# Substitutions in a minibinder against gamma-glutamylcyclotransferase

The target is gamma-glutamylcyclotransferase from a Chloroflexaceae bacterium.

Target sequence: MSQYPLFVYGTLRPGSDNYPRYFAGRVQHEERATLTGAALYTEGVYPYLTIEPGLCQPFERVIGTLVYPAPEHYAAVLRDVDELEDYVVGRSTNWYERVVQRVDTLHGHVEAYVYVAGTQVIEMINNGQMMRVQSEEWHASA

Starting binder sequence: MEVLEEKEMTLRELRERLFKVKARPVATFVTEEGITVTLHHFIDENGEHRALAAANPGGGKPIRVFLLKVDSLN

The predicted pose of the binder on its target:
Amino acid sequence: MSQYPLFVYGTLRPGSDNYPRYFAGRVQHEERATLTGAALYTEGVYPYLTIEPGLCQPFERVIGTLVYPAPEHYAAVLRDVDELEDYVVGRSTNWYERVVQRVDTLHGHVEAYVYVAGTQVIEMINNGQMMRVQSEEWHASA
Amino acid sequence: MEVLEEKEMTLRELRERLFKVKARPVATFVTEEGITVTLHHFIDENGEHRALAAANPGGGKPIRVFLLKVDSLN
Repeated sequence: MSQYPLFVYGTLRPGSDNYPRYFAGRVQHEERATLTGAALYTEGVYPYLTIEPGLCQPFERVIGTLVYPAPEHYAAVLRDVDELEDYVVGRSTNWYERVVQRVDTLHGHVEAYVYVAGTQVIEMINNGQMMRVQSEEWHASA
Repeated sequence: MEVLEEKEMTLRELRERLFKVKARPVATFVTEEGITVTLHHFIDENGEHRALAAANPGGGKPIRVFLLKVDSLN
């Protein structure tokens, strides 16, 4: 099976709260990447990335990091990150859905797992319950 | 300001509460102790203005949530 790298854009990025617990000692490579046709929303604490056409423009993009878990750690990393994001395969109430997207790097395009806003988050955005993040990049507290 | 309810929630419980009551974000800040505090506003079924204040210490620890009675938010 393909071991897609993870495109992370929030608390899992290098230098952010969750990176050490989930990635330290388990990563063979990481690099900056962008996802075009995406935007970030937030309820105040956490970012939610969406690719929904009505919620972002084709030219908008999100800056993040591609994280390549070492092969011997891949399954454990993916399981742990799914648990962090509270993602369960087939559950209809996931706040994030794990999908494959093509992201851009300095060296070309890469297919990666991305945790995108789930249906309930999209509904909250449409209800005015989320704020659009004005930056292309989620700003963790300095 | 009057605290109507105080309880601890998981992140999942808080997200579900915000969704259900149609709460909208008002403010976010970090205390000197490193706790992220959010303030959300909603109008209940009786037309009364309410606020949910959530103090999130991070690291998967319980979130302290306060339901507040407020006079009016325009």

However believable, the structures and binding effects described here are computed rather than measured.

## 1. L18Q and R24M

The binder's L18 makes a backbone hydrogen bond to target Q129, while its R24 bonds to the backbone of target N127 and rests against G128. What follows from L18Q with R24M?

The pair is predicted to be severely damaging, and the starting design remains the current lead. The variant cannot be placed reliably on the target, so no contacts are available to explain why.

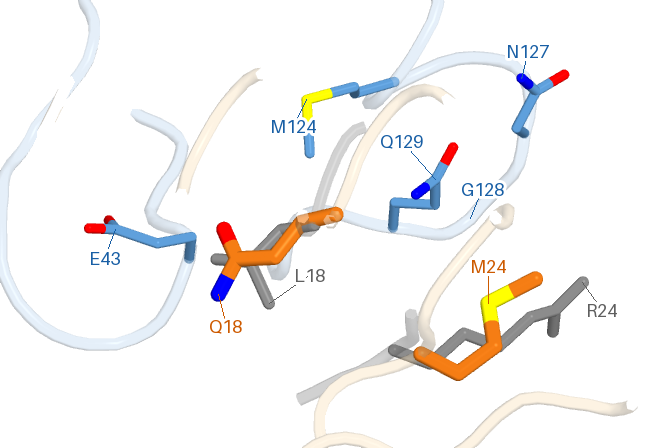
Binder L18Q and R24M near target N127, G128 and Q129, with old side chains gray, new ones orange and target residues blue. Each close-up shows one of several predicted models, with close polar atoms joined by dashes; the discussion ignores those that don't recur across predictions.

## 2. H40L and V65F

On the binder's strands, H40 hydrogen-bonds to the backbone of target E43, and V65 has no lasting target contact. How do H40L and V65F fare?

They are expected to hurt badly. Leucine cannot form that bond and only grazes E43, while F65 finds no partner. The binder also loses packing against target G44, V45 and Q120, so contacts seem to be surrendered for little return.

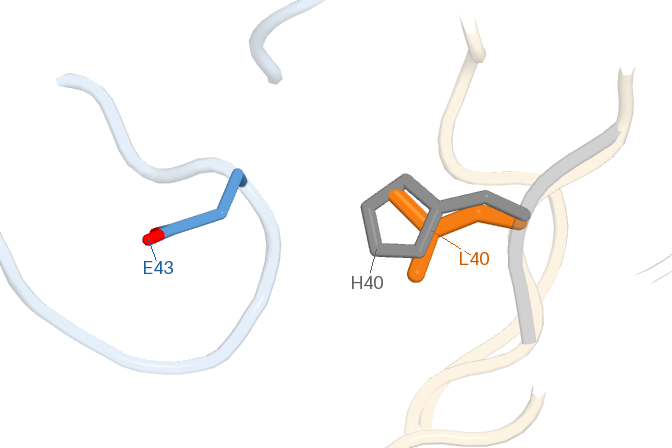
Binder H40L beside target E43.

## 3. L18Q and I43V

Binder L18, in the helix, bonds through its backbone to target Q129, whereas binder I43 lies on a strand outside the interface. What about L18Q with I43V?

This step is predicted to be damaging. Q18 keeps the backbone bond, but binder T36 slips off target V45. So small a change does not clearly explain the outcome.

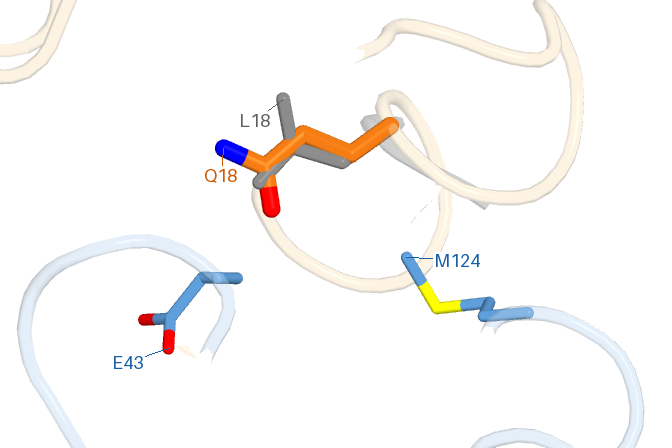
Binder L18Q with target E43 and M124.

## 4. L14W and H40L

The binder's helical L14 does not consistently reach the target, and its H40 bonds to the backbone of target E43. What happens with L14W and H40L?

The combination is predicted to be very damaging. W14 hydrogen-bonds to target E43 and leans on V45, but L40 hardly reaches E43. As in step 2, binder T28 and T36 leave target G44 and V45, which casts suspicion on the shared H40L in this setting.

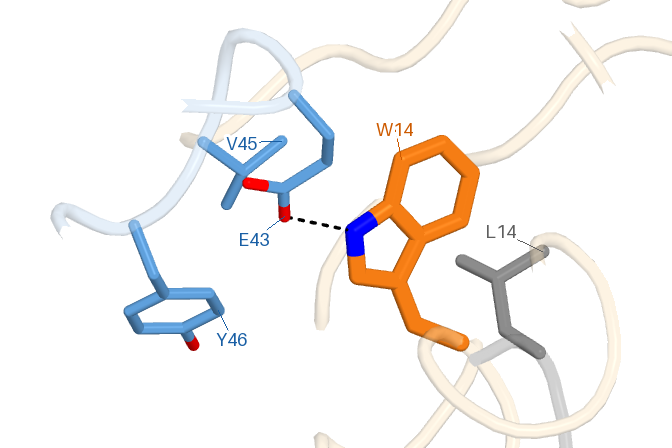
Binder L14W with target E43, V45 and Y46.

## 5. L14W and N56D

Binder L14 lacks a regular target partner, while binder N56, on a strand, hydrogen-bonds to target Y46. What does L14W do alongside N56D?

Together they are predicted to be advantageous, and this design becomes the current lead. D56 keeps the bond to Y46, and W14 makes no persistent contact. Binder L18 and R24 gain packing against target E43 and Q129, respectively. A carboxylate may suit the tyrosine hydroxyl, or tryptophan may adjust how the helix sits, but neither substitution can be credited alone.

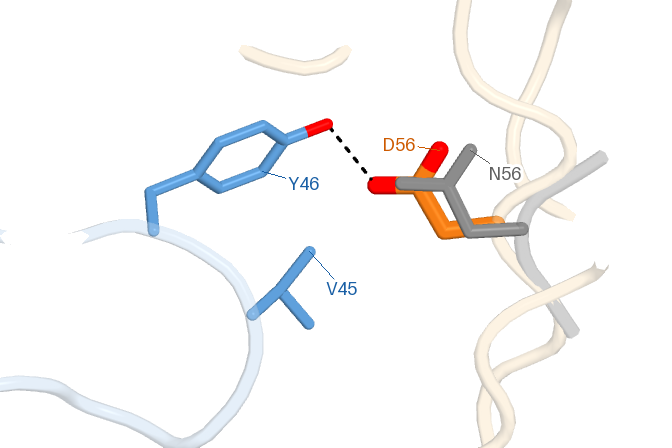
Binder N56D near target V45 and Y46.

## 6. L11E and R24K

In the current lead, L11 lies against target Y46, and R24 engages the target's N127 backbone and Q129. Where do L11E and R24K take us?

They are expected to hurt greatly. E11 still contacts Y46 and adds a hydrogen bond, while K24 only brushes target N127 to Q129. Possible costs are a charge placed against an aromatic ring and a looser hold at binder position 24.

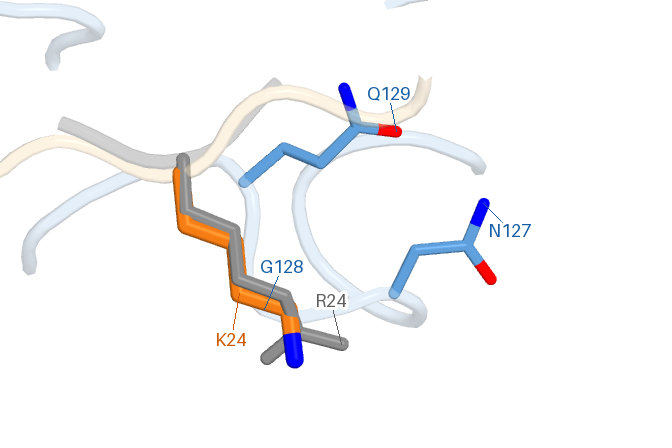
Binder R24K beside target N127, G128 and Q129.

## 7. L18Q and R24M

Binder L18 now touches target E43 as well as bonding to Q129, and binder R24 contacts target N127 and Q129. How do L18Q and R24M behave with W14 and D56 in the binder?

They are predicted to be tolerated, with essentially no change, and the current lead stays. Q18 retains its backbone bond, while M24 merely skims target G128. Compared with step 1, the carried substitutions appear to make R24 dispensable, which points toward L11E as the likelier problem in step 6.

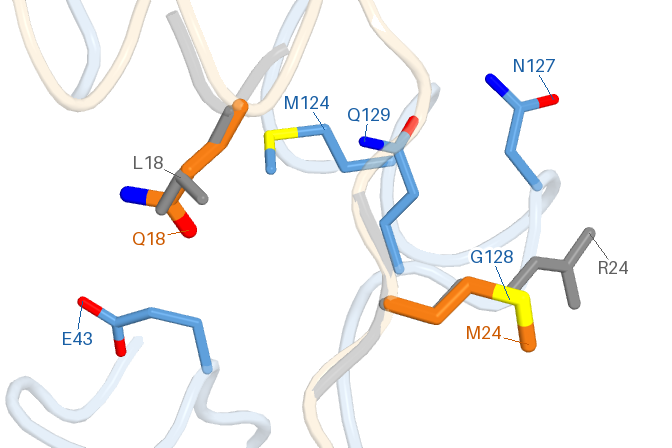
Binder L18Q and R24M among target E43, N127, G128 and Q129.

## 8. L18Q and V65F

Binder L18 contacts target E43 and Q129, while binder V65 has no firm partner. What comes of pairing L18Q with V65F?

The pair is expected neither to help nor to hurt, and is not kept. F65 reaches target Y46, while Q18 leaves E43 but holds its backbone bond. The new aromatic contact may be offset by losses, including the packing of binder R15 against target Y48.

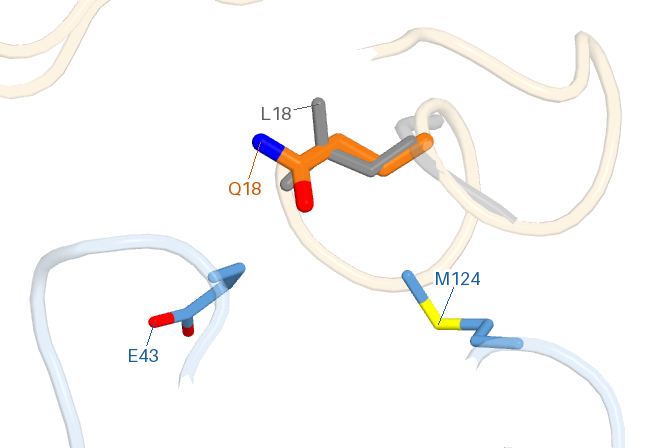
Binder L18Q near target E43 and M124.

## 9. L18Q and H40L

Binder L18 and H40 both meet target E43, the first by packing and the second by bonding to its backbone. What if L18Q and H40L come together?

The result is predicted to be damaging. Q18 contacts target E43, M124 and Q129, but L40 disengages, and binder T28 and T38 lose interactions with target G44. A poorer fit along that target loop probably outweighs the gains.

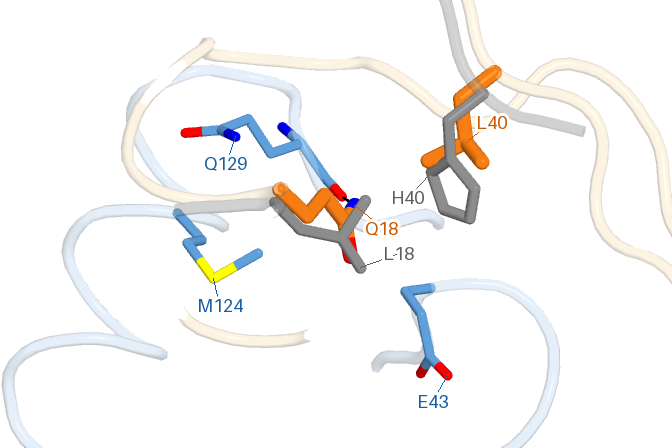
Binder L18Q and H40L with target E43, M124 and Q129.

## 10. R12S and T28F

Binder R12 forms a salt bridge with target D86 and a hydrogen bond with T93, though it sits near the target's positive R91. Binder T28 bonds to the backbone of target G44. What should we expect from R12S and T28F?

They are expected to hurt substantially. F28 settles against target G44 and M131 without the hydrogen bond, and S12 scarcely reaches D86. Losing the salt bridge is a plausible cause, although this step does not isolate it.

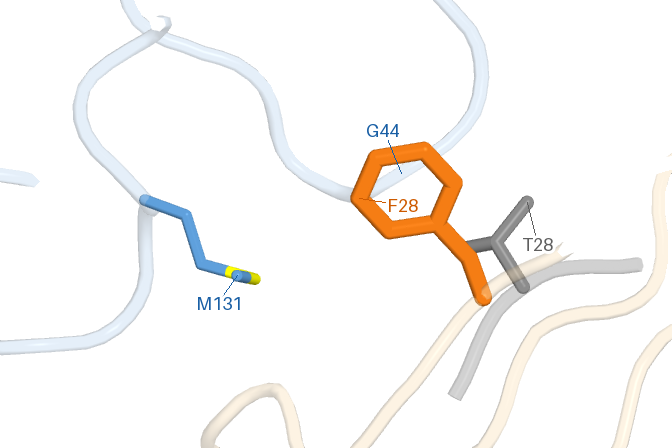
Binder T28F with target G44 and M131.

## 11. L11M and T36I

Binder L11 rests on target Y46, and binder T36 on the neighboring V45. Do the hydrophobic replacements L11M and T36I change anything?

They do: the pair is predicted to be damaging. Both new side chains keep the same partners, so their contacts explain little. Lost packing between binder T38 and target G44 may contribute.

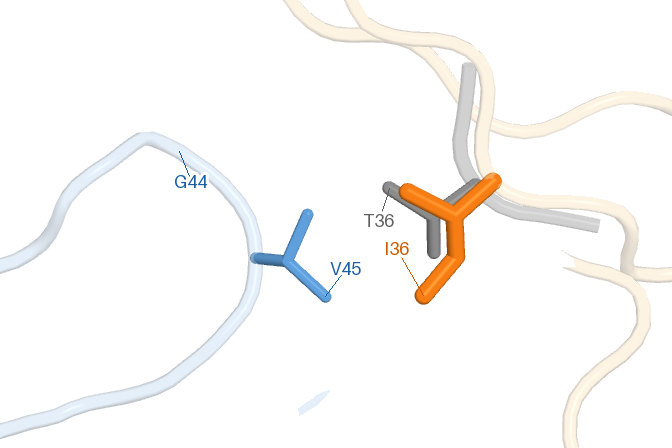
Binder T36I beside target G44 and V45.

## 12. R15K and F19M

On the binder's helix, R15 hydrogen-bonds to target Y48 and lies against Y48 and W95. Binder F19 nestles among target W95, Q120, E123 and M124. How do R15K and F19M compare?

These substitutions are predicted to be highly damaging. K15 keeps W95 but loses Y48, and M19 loses E123. Preserving charge and hydrophobicity seems insufficient, perhaps because the flat guanidinium group and phenyl ring fit this surface better than flexible chains.

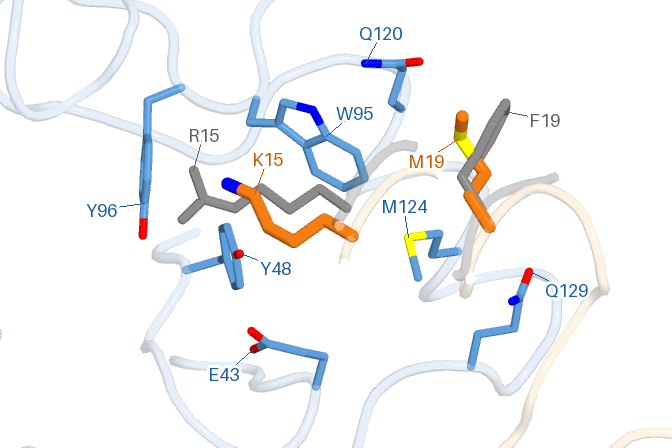
Binder R15K and F19M among target Y48, W95, Q120 and M124.

## 13. R12D and T36F

Binder R12 pairs with target D86 and bonds to T93, close to target R91, while binder T36 touches target V45. What is the effect of R12D with T36F?

It is expected to hurt. F36 spans target V45 and A140, but D12 puts a negative charge beside D86. Attraction has probably become repulsion, consistent with step 10 in suggesting that the salt bridge matters.

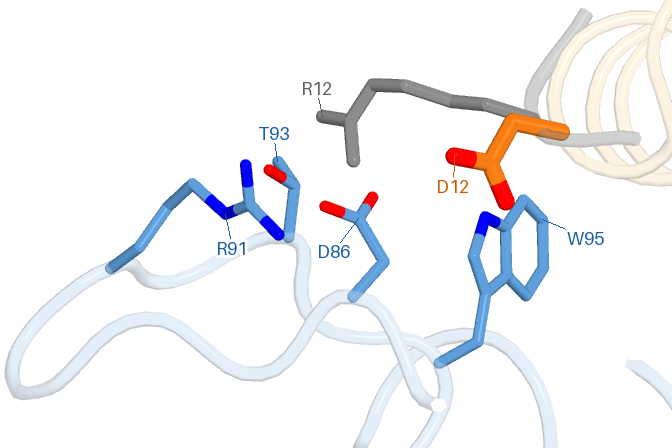
Binder R12D near target D86, R91 and T93.

## 14. H40L and V65F

Binder H40 still bonds to the backbone of target E43, and binder V65 remains unengaged. What do H40L and V65F do in a binder carrying W14 and D56?

Here they are expected to help, and both join the current lead. L40 lies against target E43 and F65 against Y46, contacts that did not take hold in step 2. Binder W14 also meets target E43 and V45, and binder L18 reaches target M124. This broader nonpolar packing may repay the lost hydrogen bond. Neither substitution brought a gain when paired with L18Q, so they may depend on each other.

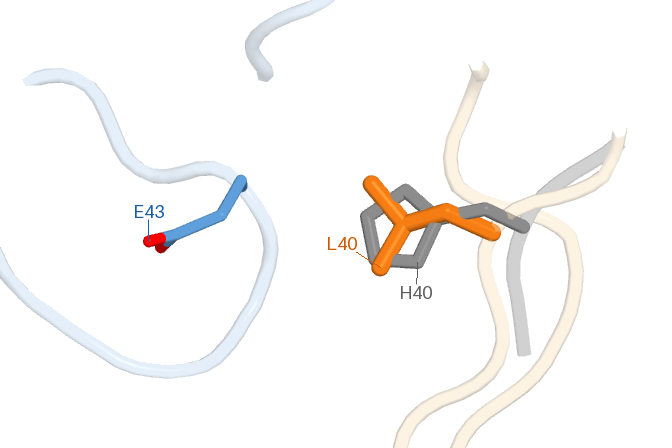
Binder H40L next to target E43.

## 15. F19Y and L40F

Binder F19 now contacts target Q120, E123 and M124, and binder L40 contacts target E43. How does the interface respond to F19Y and L40F?

The change is predicted to be damaging. Y19 adds a hydrogen bond to E123 and touches target W95, and F40 stays on E43. However, binder R24 and T38 lose bonds to the target backbone at G128 and G44, suggesting that the added bulk shifts the fit.

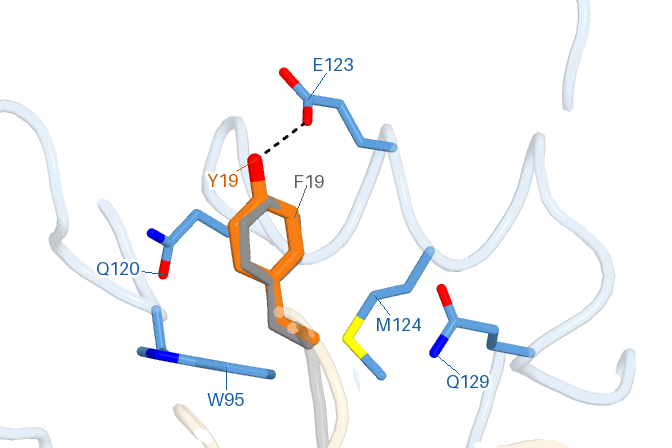
Binder F19Y with target W95, Q120, E123 and M124.

## 16. A23F and L40I

A23, in a binder loop, makes a backbone hydrogen bond to target Q129, while binder L40 sits against target E43. What do A23F and L40I bring?

They are expected to hurt severely. F23 presses against target M124 and Q129, and I40 all but loses E43. Binder V21 gains a bond to Q129, but binder L18 and R24 lose theirs to target N127 through Q129. The large ring may be crowding that segment.

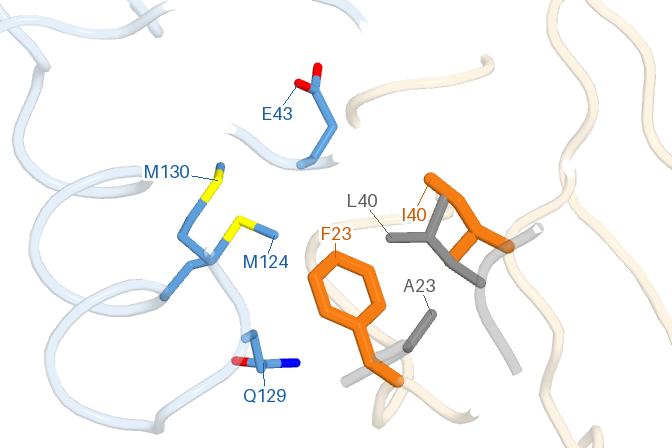
Binder A23F and L40I with target E43, M124 and Q129.

## 17. R15Q and G60A

Binder R15 bonds to target Y48 and rests on W95, while G60, in a binder loop, grazes target D17. What about R15Q with G60A?

This pair is predicted to be damaging. Q15 keeps W95 but loses the Y48 bond, and A60 has no stable contact. Lysine lost the same bond in step 12, which supports a preference for arginine without proving it.

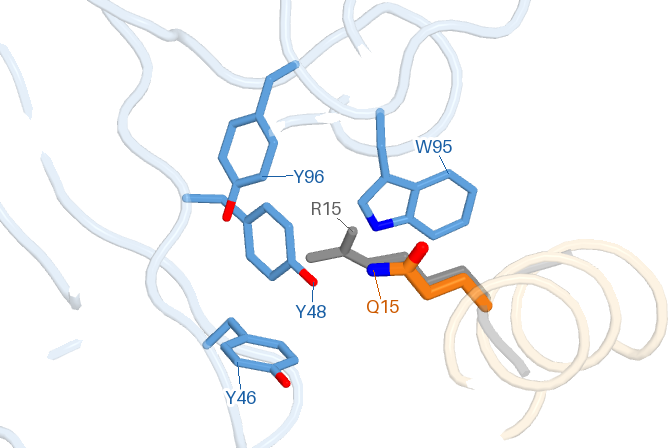
Binder R15Q near target Y48 and W95.

## 18. L11F and R15Y

Binder L11 faces target Y46, and binder R15 faces target Y48 and W95. How do the aromatic substitutions L11F and R15Y fare among these rings?

They are predicted to be strongly damaging, and the current lead stands. No dependable bound arrangement emerges, so crowding by the new rings is only a guess.

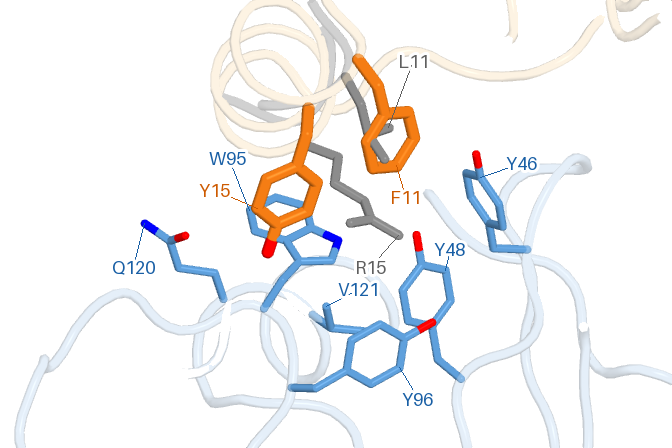
Binder L11F and R15Y, overlaid on the earlier design's pose, near target Y46, Y48 and W95.

## What this target wants from a binder

The best design overall comes from step 14 and carries L14W, H40L, N56D and V65F. Together these are predicted to be highly advantageous over the start, with a confidently modelled interface.

Final binder sequence: MEVLEEKEMTLREWRERLFKVKARPVATFVTEEGITVTLLHFIDENGEHRALAAADPGGGKPIRFFLLKVDSLN

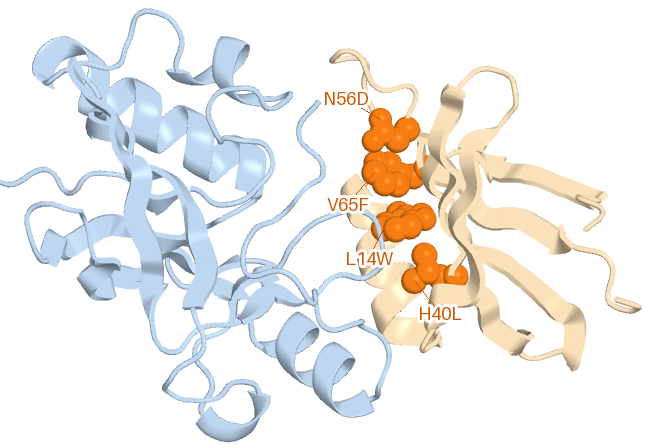
The final complex, with the target pale blue, the binder pale orange and side chains that differ from the start as orange spheres.

On the binder's helix, the predictions favor leucine at 11 against target Y46, arginine at 12 for target D86, arginine at 15 for target Y48 and W95, and phenylalanine at 19 against target Q120, E123 and M124.

Around the target loop from E43 to Y46, they favor hydrophobic cover from binder W14, L40 and F65, accompanied by D56. The role of D56 is uncertain, since it ends up near the like-charged target D17 without its earlier bond to Y46. Target N127 to Q129 is held largely by backbone hydrogen bonds involving binder positions 18, 23 and 24. A small residue seems preferable at 23, whereas 18 and 24 can vary in some backgrounds.

The predictions argue against replacing the binder's helical arginines, putting charge or a ring at 11, adding bulk at 19 or 23, or giving up H40 without compensating packing. Because the substitutions came in pairs, each preference is an inference, and the same pair can be expected to hurt in one background and help in another.